Interviewer: The target is a TonB C-terminal domain-containing protein from Pseudoxanthomonas: MLTLLLFTGMAYAGDDFDARVARATKVERSSPVGREYLMQEFMPETDEAFEKAHGDCSSQGQKGTTEKFTTVFDIDATGNIVNVAVAEKEQSNYTRCYAERITKIKAPPPPESFAKKGFPVVIQGTYQIR

The starting minibinder is: MKELDLENMSIMTIAFFLRMNGYEVEQFDDPEDLGVDEDEIKKASSIYKYLRAGELTPGDVFRNAKKKYIRII

Folding the sequences together gives this model.
Amino acid sequence: MLTLLLFTGMAYAGDDFDARVARATKVERSSPVGREYLMQEFMPETDEAFEKAHGDCSSQGQKGTTEKFTTVFDIDATGNIVNVAVAEKEQSNYTRCYAERITKIKAPPPPESFAKKGFPVVIQGTYQIR
Amino acid sequence: MKELDLENMSIMTIAFFLRMNGYEVEQFDDPEDLGVDEDEIKKASSIYKYLRAGELTPGDVFRNAKKKYIRII
Repeated sequence: MLTLLLFTGMAYAGDDFDARVARATKVERSSPVGREYLMQEFMPETDEAFEKAHGDCSSQGQKGTTEKFTTVFDIDATGNIVNVAVAEKEQSNYTRCYAERITKIKAPPPPESFAKKGFPVVIQGTYQIR
Repeated sequence: MKELDLENMSIMTIAFFLRMNGYEVEQFDDPEDLGVDEDEIKKASSIYKYLRAGELTPGDVFRNAKKKYIRII
């Protein structure tokens, strides 16, 4: 029956994005090592770069509108941000700009337990274009 | 883990903290986008008070030291 549970993953097949969101959310909620990395290493090192990416991309949005973004990525063993994806329903000039810009951000290496698959991250927000 | 100095953290860091505690959130750059009175907006430093009391409620709005905003969904 474990095989059928893996095929339960296949029941959401073609929706790899949602599986990545779920994995990142599970790390945030259930991994003490992951939470420590996020709060004590990842965010302090990268915070300004992410804020800059949002700011640099604001010109790609239509003024007076709202941009939603749900972005998933992995941090590989050396701290590179890879496999960036934005929710399909949220594709826009703004979110494409944002996804491109964050690939340039270098993060601290994640804990070794995440080295093989990469450290999964999800960022969700609503950004008002000014 | 000791209490974080949430007031002085980025709104993205505060969002991760709230998500780690089981909440969904929205971030805002401008108070005009919130639709709440300014006296209803709470300091991010107060998040621990509401969290410990189990009183974080959808619609609650918090502001960090940089005047960035986060709302509980």

Where do they meet?

Designer: The binder's first helix lays Met12, Thr13, Phe16 and Met20 across a hydrophobic patch that includes target Leu38, Met39, Met43, Phe50, Val121 and Ile123. Polar contacts surround it. Every structure and outcome here comes from prediction, with no binding measured.

Interviewer: What does the first step, p.Leu4Ile/p.Phe17Tyr/p.Asp33Phe, do?

Designer: The modelled interface holds about level, so the start remains the parent sequence. Tyr17 rests against target Met39 and Phe33 reaches target Thr66, but Ile4 only grazes the surface and binder Asp30 stops packing against target Arg130.

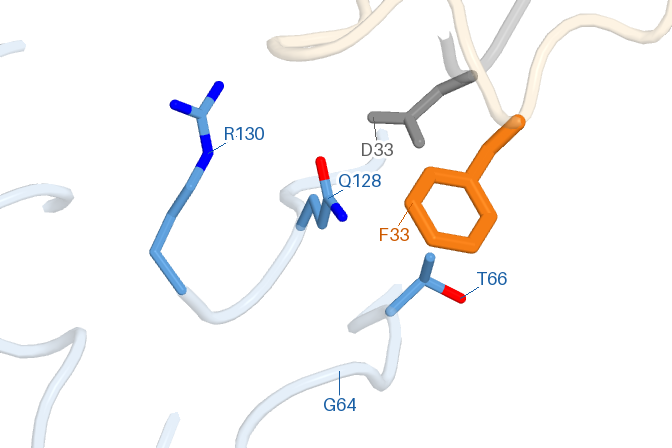
Binder p.Asp33Phe near target Thr66, Gln128 and Arg130, with the old side chain gray, the new orange and the target blue. In every panel, a dashed line is a polar contact in that particular model; the description keeps to bonds found in a majority of the models.

Interviewer: And p.Leu4Phe/p.Phe17Leu/p.Glu32Ile?

Designer: There is little change, and the parent sequence stays. Phe4 and Leu17 add packing on target Met39, and Phe4 also meets target Pro44. Ile32 gives up the salt bridge to target Arg130, so gains and losses may cancel.

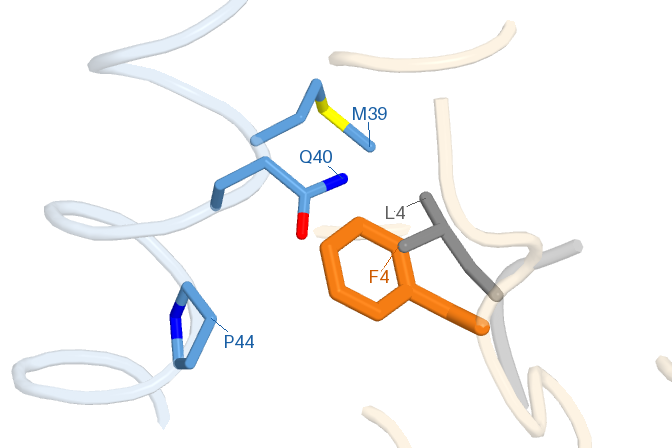
Binder p.Leu4Phe beside target Met39, Gln40 and Pro44, with the old binder overlaid on the new pose.

Interviewer: What about p.Arg19Met/p.Tyr23Ser/p.Glu24Gln?

Designer: The modelled interface improves, making this the parent sequence. Salt bridges to target Glu28 and Arg29 disappear, Met19 simply leans on target Gln124, and Ser23 and Gln24 make no lasting contact. However, the binder's N-terminus now engages target Glu36, Met39 and Gln40. This step alone cannot tell us which mutation helps.

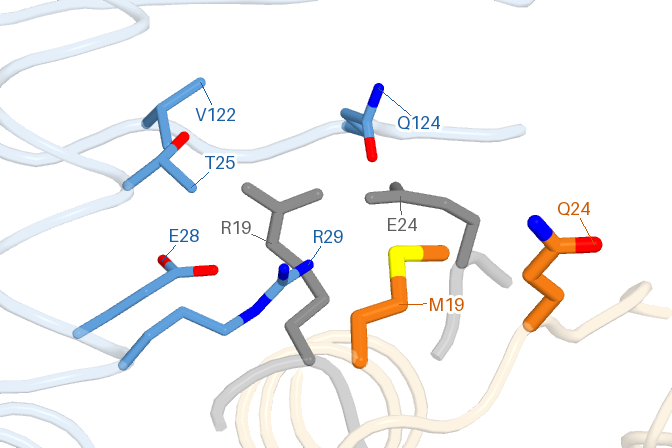
Binder p.Arg19Met/p.Glu24Gln near target Glu28, Arg29 and Gln124.

Interviewer: Next is p.Leu4Gln/p.Gln27Leu/p.Lys68His.

Designer: The modelled interface deteriorates sharply, with no reliable placement of the binder, so we keep the parent sequence. There, Leu4 covers target Met39, Met43 and Pro44. Polar glutamine probably suits that greasy surface poorly, though the other mutations may contribute.

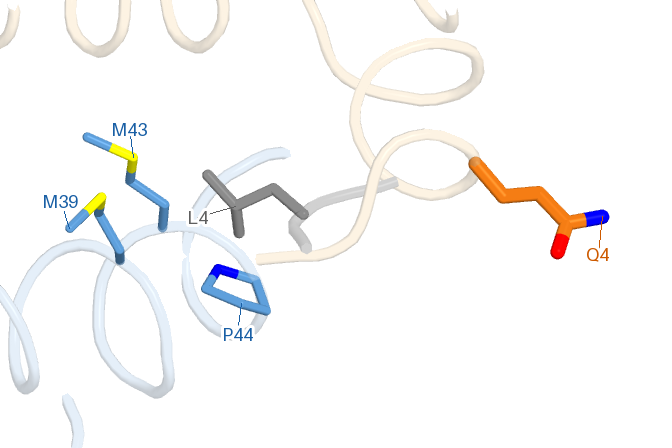
Binder p.Leu4Gln overlaid on the earlier pose, beside target Met39, Met43 and Pro44.

Interviewer: How does p.Met9His fare?

Designer: This one mutation makes the modelled interface deteriorate badly, and it is dropped. Met9 lies against target Pro44 and Asp47, whereas the variant's pose is uncertain. A stiffer, more polar ring may be unable to copy methionine's fit.

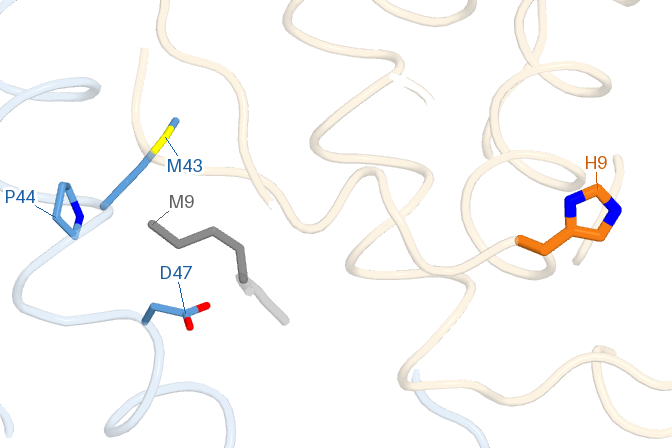
Binder p.Met9His on the earlier pose, with target Met43, Pro44 and Asp47.

Interviewer: And p.Phe17Leu/p.Met20Tyr/p.Asp29Ser?

Designer: Here the modelled interface deteriorates greatly, leaving no dependable pose and the same parent sequence. Met20 nestles among target Glu28, Arg35, Leu38 and Met39, where tyrosine may be too bulky. The step also alters Phe17, which covers target Met39 and Met43, and Asp29, which pairs with target Arg130.

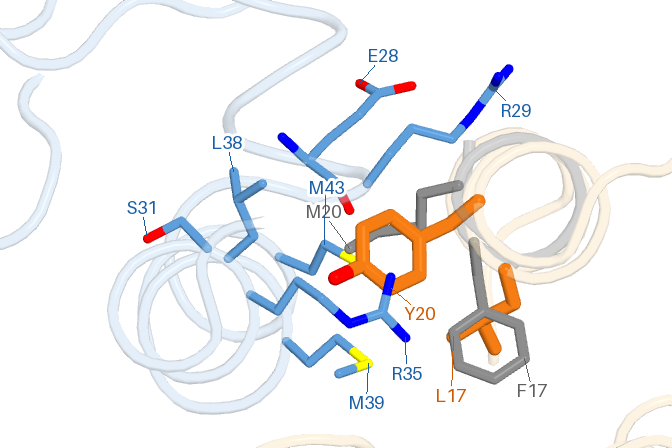
Binder p.Met20Tyr/p.Phe17Leu on the earlier pose, near target Arg35, Leu38, Met39 and Met43.

Interviewer: What follows from p.Lys2Leu/p.Met12Phe/p.Lys66Asn?

Designer: The modelled interface deteriorates markedly, and the variant is set aside. Leu2 keeps the backbone hydrogen bond to target Gln40, and Phe12 adds target Glu51 to its neighbours. But Asn66 loses the salt bridge to that glutamate, and binder Phe17 leaves target Met43. Those losses may outweigh the added packing.

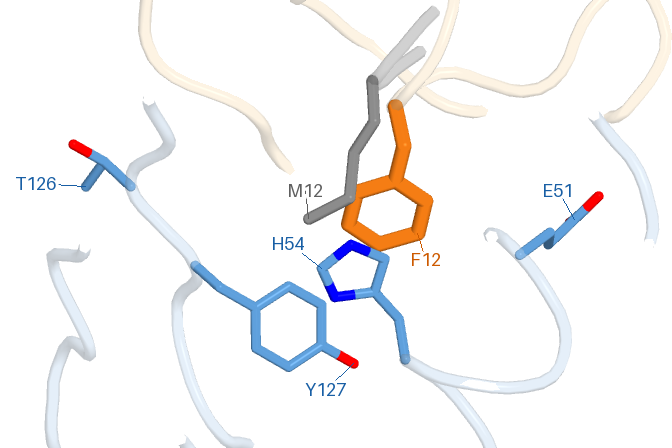
Binder p.Met12Phe beside target Glu51, His54 and Tyr127.

Interviewer: What about p.Asp29His?

Designer: The modelled interface deteriorates steeply, so aspartate stays. It touches target Gln128, bonds to it through the backbone and forms a salt bridge with target Arg130. With histidine the pose becomes unreliable, perhaps because the negative charge is gone or the ring fits this loop poorly.

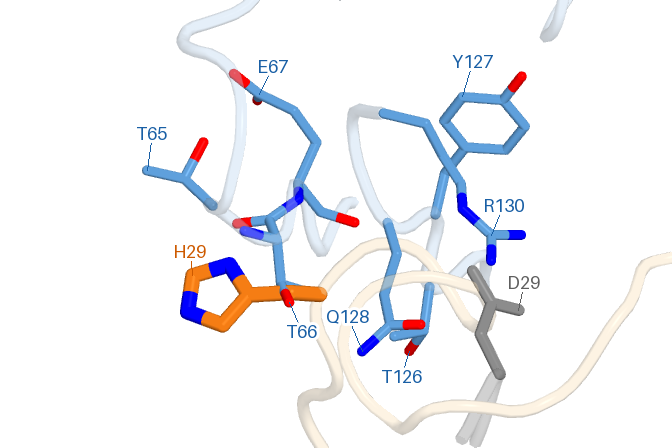
Binder p.Asp29His on the earlier pose, near target Gln128 and Arg130.

Interviewer: And p.Leu4Val/p.Ser10Tyr/p.Met20Trp?

Designer: The parent sequence stands, as the modelled interface deteriorates severely and no clear pose emerges. Valine shortens the side chain at 4, tyrosine replaces a small hydrogen-bond partner of target Asp47, and tryptophan may crowd Met20's niche. Any could be responsible.

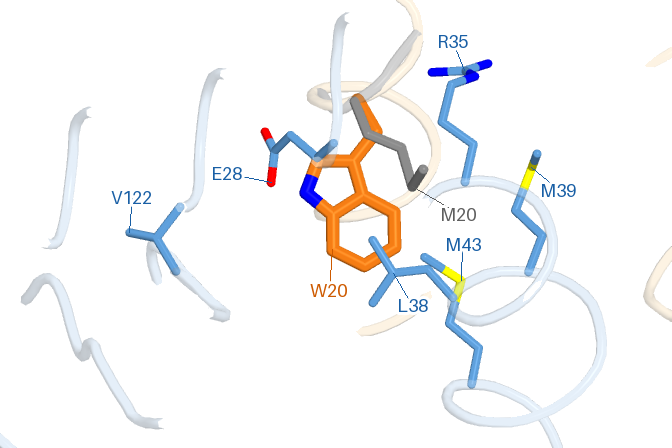
Binder p.Met20Trp on the earlier pose, among target Glu28, Arg35, Leu38 and Met39.

Interviewer: What does p.Met19Arg do?

Designer: The modelled interface improves, giving a new parent sequence. Where methionine only touched target Gln124, arginine forms a salt bridge with target Glu28 and a hydrogen bond to the backbone of target Val122. Binder Met12 also shifts back onto target Phe50 and Ile123. This suggests the third step's gain came from position 23, 24 or both.

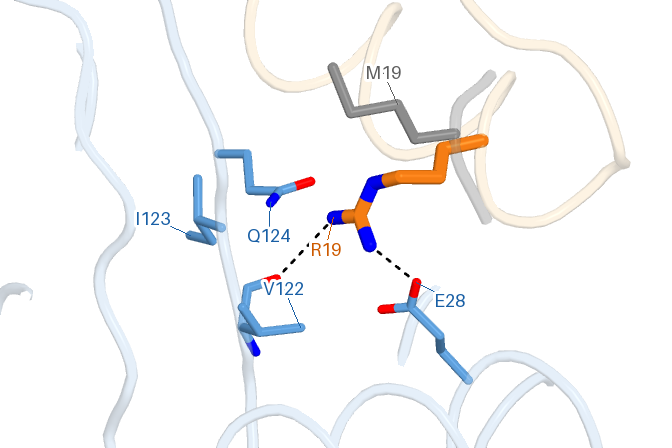
Binder p.Met19Arg with target Glu28, Val122 and Gln124.

Interviewer: Then p.Gln24Glu/p.Glu26Arg/p.Lys68Arg?

Designer: The modelled interface deteriorates heavily, and we discard the variant, whose pose is uncertain. None of these positions holds a steady target contact in the parent sequence, so the contacts offer no explanation.

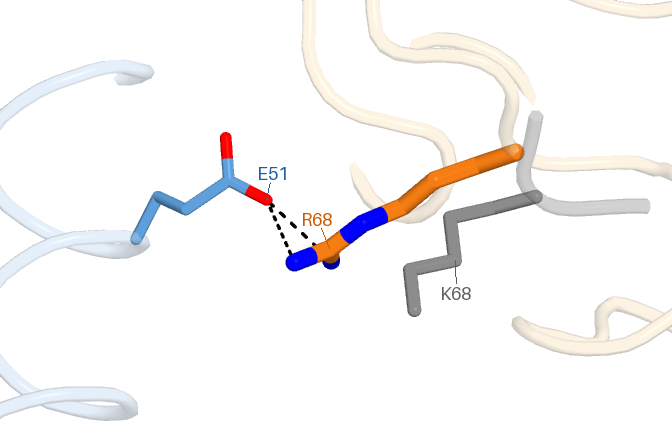
Binder p.Lys68Arg with target Glu51.

Interviewer: How about p.Lys2Thr/p.Asn8His/p.Asp29Ser?

Designer: Again the modelled interface deteriorates greatly, with no trustworthy pose and nothing carried forward. Lys2 bonds to target Gln40 through the backbone, Asn8 only brushes target Asp47, and Asp29 rests on target Gln128. The earlier histidine result makes position 29 a suspect, without proving it.

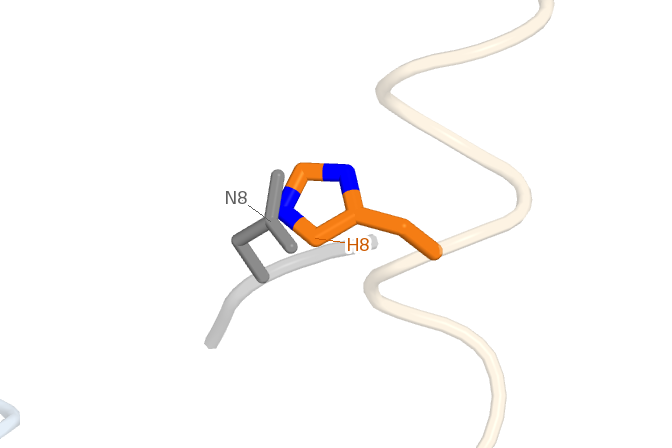
Binder p.Asn8His on the earlier pose, with no target residue near enough to show.

Interviewer: And p.Lys2Tyr/p.Thr13Tyr/p.Met20Arg?

Designer: The modelled interface deteriorates sharply, so the parent sequence is retained. The variant has no convincing placement. Thr13 both touches target Met43 and hydrogen-bonds to target Asp47, a fit tyrosine may be too large for. Arg20 would also bring positive charge beside target Arg35.

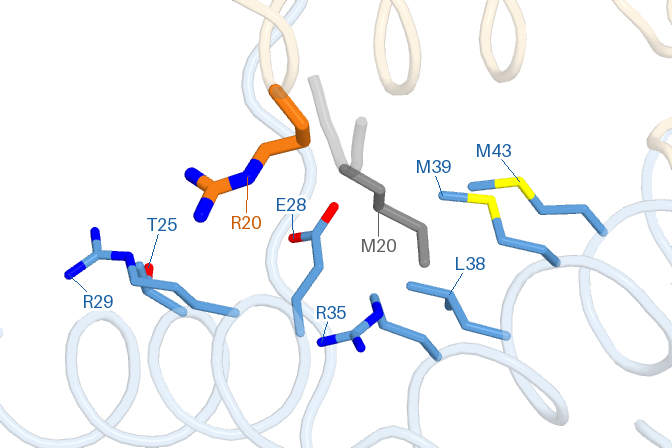
Binder p.Met20Arg near target Glu28, Arg35, Leu38 and Met39.

Interviewer: What happens with p.Met9Tyr/p.Met12Leu/p.Asp29Tyr?

Designer: It is rejected because the modelled interface deteriorates badly and the pose is unresolved. Branched leucine may fit target Phe50 and Ile123 differently from Met12, but positions 9 and 29 have each already proved sensitive to a ring.

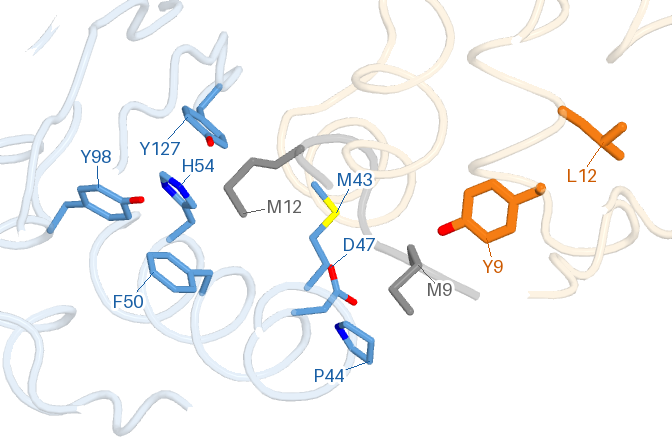
Binder p.Met12Leu/p.Met9Tyr on the earlier pose, near target Pro44, Asp47 and Phe50.

Interviewer: And p.Arg19Gly?

Designer: The modelled interface deteriorates markedly, and arginine stays. Glycine loses the bonds to target Glu28 and Val122, while binder Met12 slips off target Ile123. Glycine may also weaken the helix, and new packing elsewhere does not compensate.

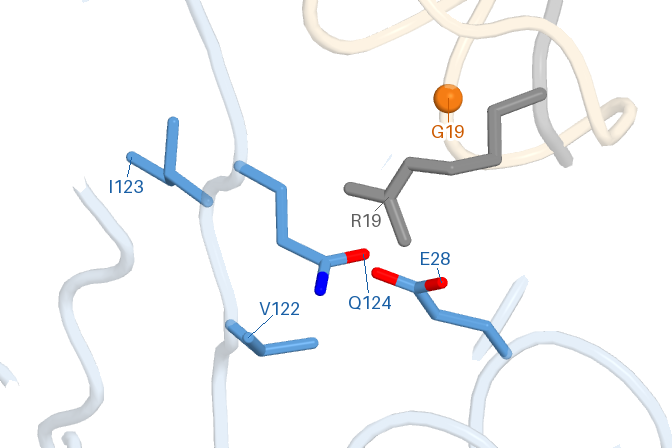
Binder p.Arg19Gly opposite target Glu28 and Val122.

Interviewer: What about p.Ser10Asp/p.Arg19Leu/p.Asn21Thr?

Designer: The modelled interface deteriorates severely, without a credible pose, so the parent sequence continues. Asp10 would face the like charges of target Asp47 and Glu51, Leu19 cannot form a salt bridge, and Thr21 may miss Asn21's hydrogen bond to target Arg35.

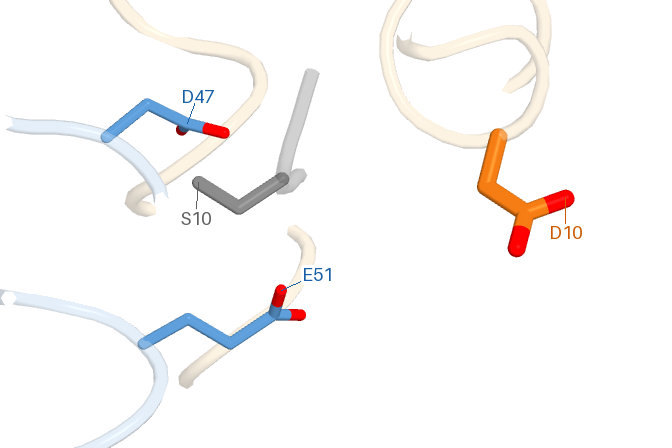
Binder p.Ser10Asp on the earlier pose, beside target Asp47 and Glu51.

Interviewer: And p.Glu26Arg by itself?

Designer: The modelled interface deteriorates greatly, so glutamate is kept. Neither side chain steadily touches the target. Binder Asn21 loses its bond to target Arg35, but the contacts do not show why. This charge reversal could account for the earlier triple mutant that contained it.

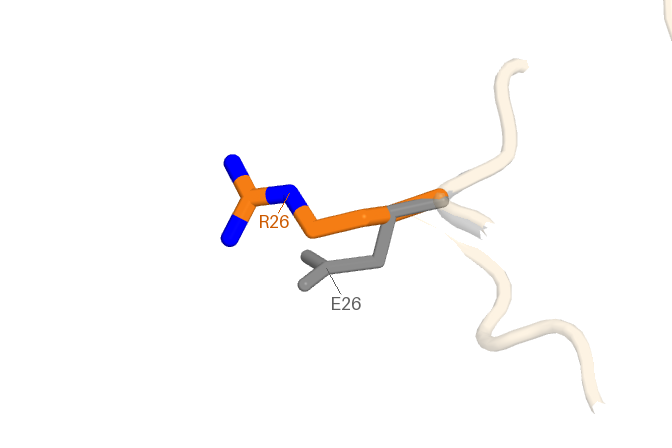
Binder p.Glu26Arg, with no target residue within drawing range.

Interviewer: What does p.Met12Gln/p.Gln24Glu/p.Lys68Arg give?

Designer: The modelled interface improves, and this becomes the parent sequence. Gln12 gives up target Phe50 but keeps target Ile123 and hydrogen-bonds to target His54, plausibly suiting a partly polar spot. Glu24 makes no steady contact. Arg68 lies against target Arg130 despite their like charges, and binder Lys66 loses its salt bridge to target Glu51. No mutation can take sole credit.

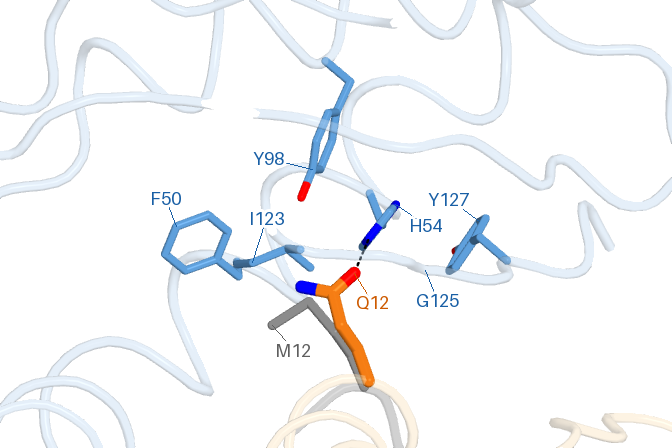
Binder p.Met12Gln among target Phe50, His54 and Ile123.

Interviewer: Which design is best overall?

Designer: That last one, which carries p.Met12Gln/p.Tyr23Ser/p.Lys68Arg relative to the start. Its modelled interface is far better and confidently predicted: MKELDLENMSIQTIAFFLRMNGSEVEQFDDPEDLGVDEDEIKKASSIYKYLRAGELTPGDVFRNAKKRYIRII

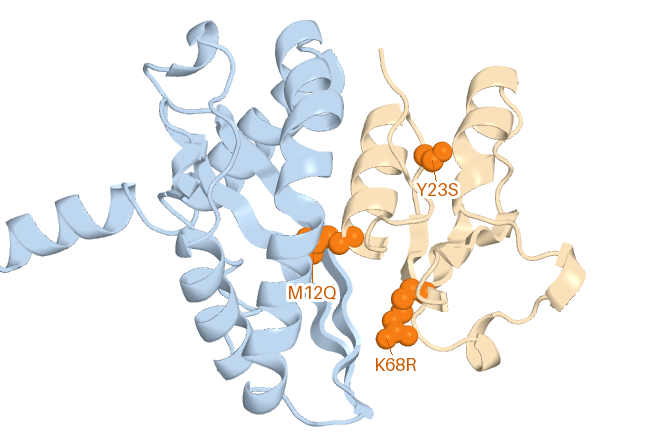
The final complex, with the target pale blue, the binder pale orange and side chains that differ from the start as orange spheres.

Interviewer: So what does this target want from a binder?

Designer: The predictions favor hydrophobic side chains at binder positions 4, 16, 17 and 20, covering the patch around target Leu38, Met39 and Met43, with flexible Met9 beside target Pro44. Around these, they favor Arg19 facing target Glu28, small hydroxyl-bearing Ser10 and Thr13 at target Asp47, and Asp29 by target Gln128. Gln12 at target His54 and Ser23 belong to the best design, though neither is tested alone.

The clearest things to avoid are histidine at 9 or 29, glycine at 19 and arginine at 26. Bulky or charged replacements at 10, 13 and 20 also look unfavorable, but that evidence comes only from combined mutations.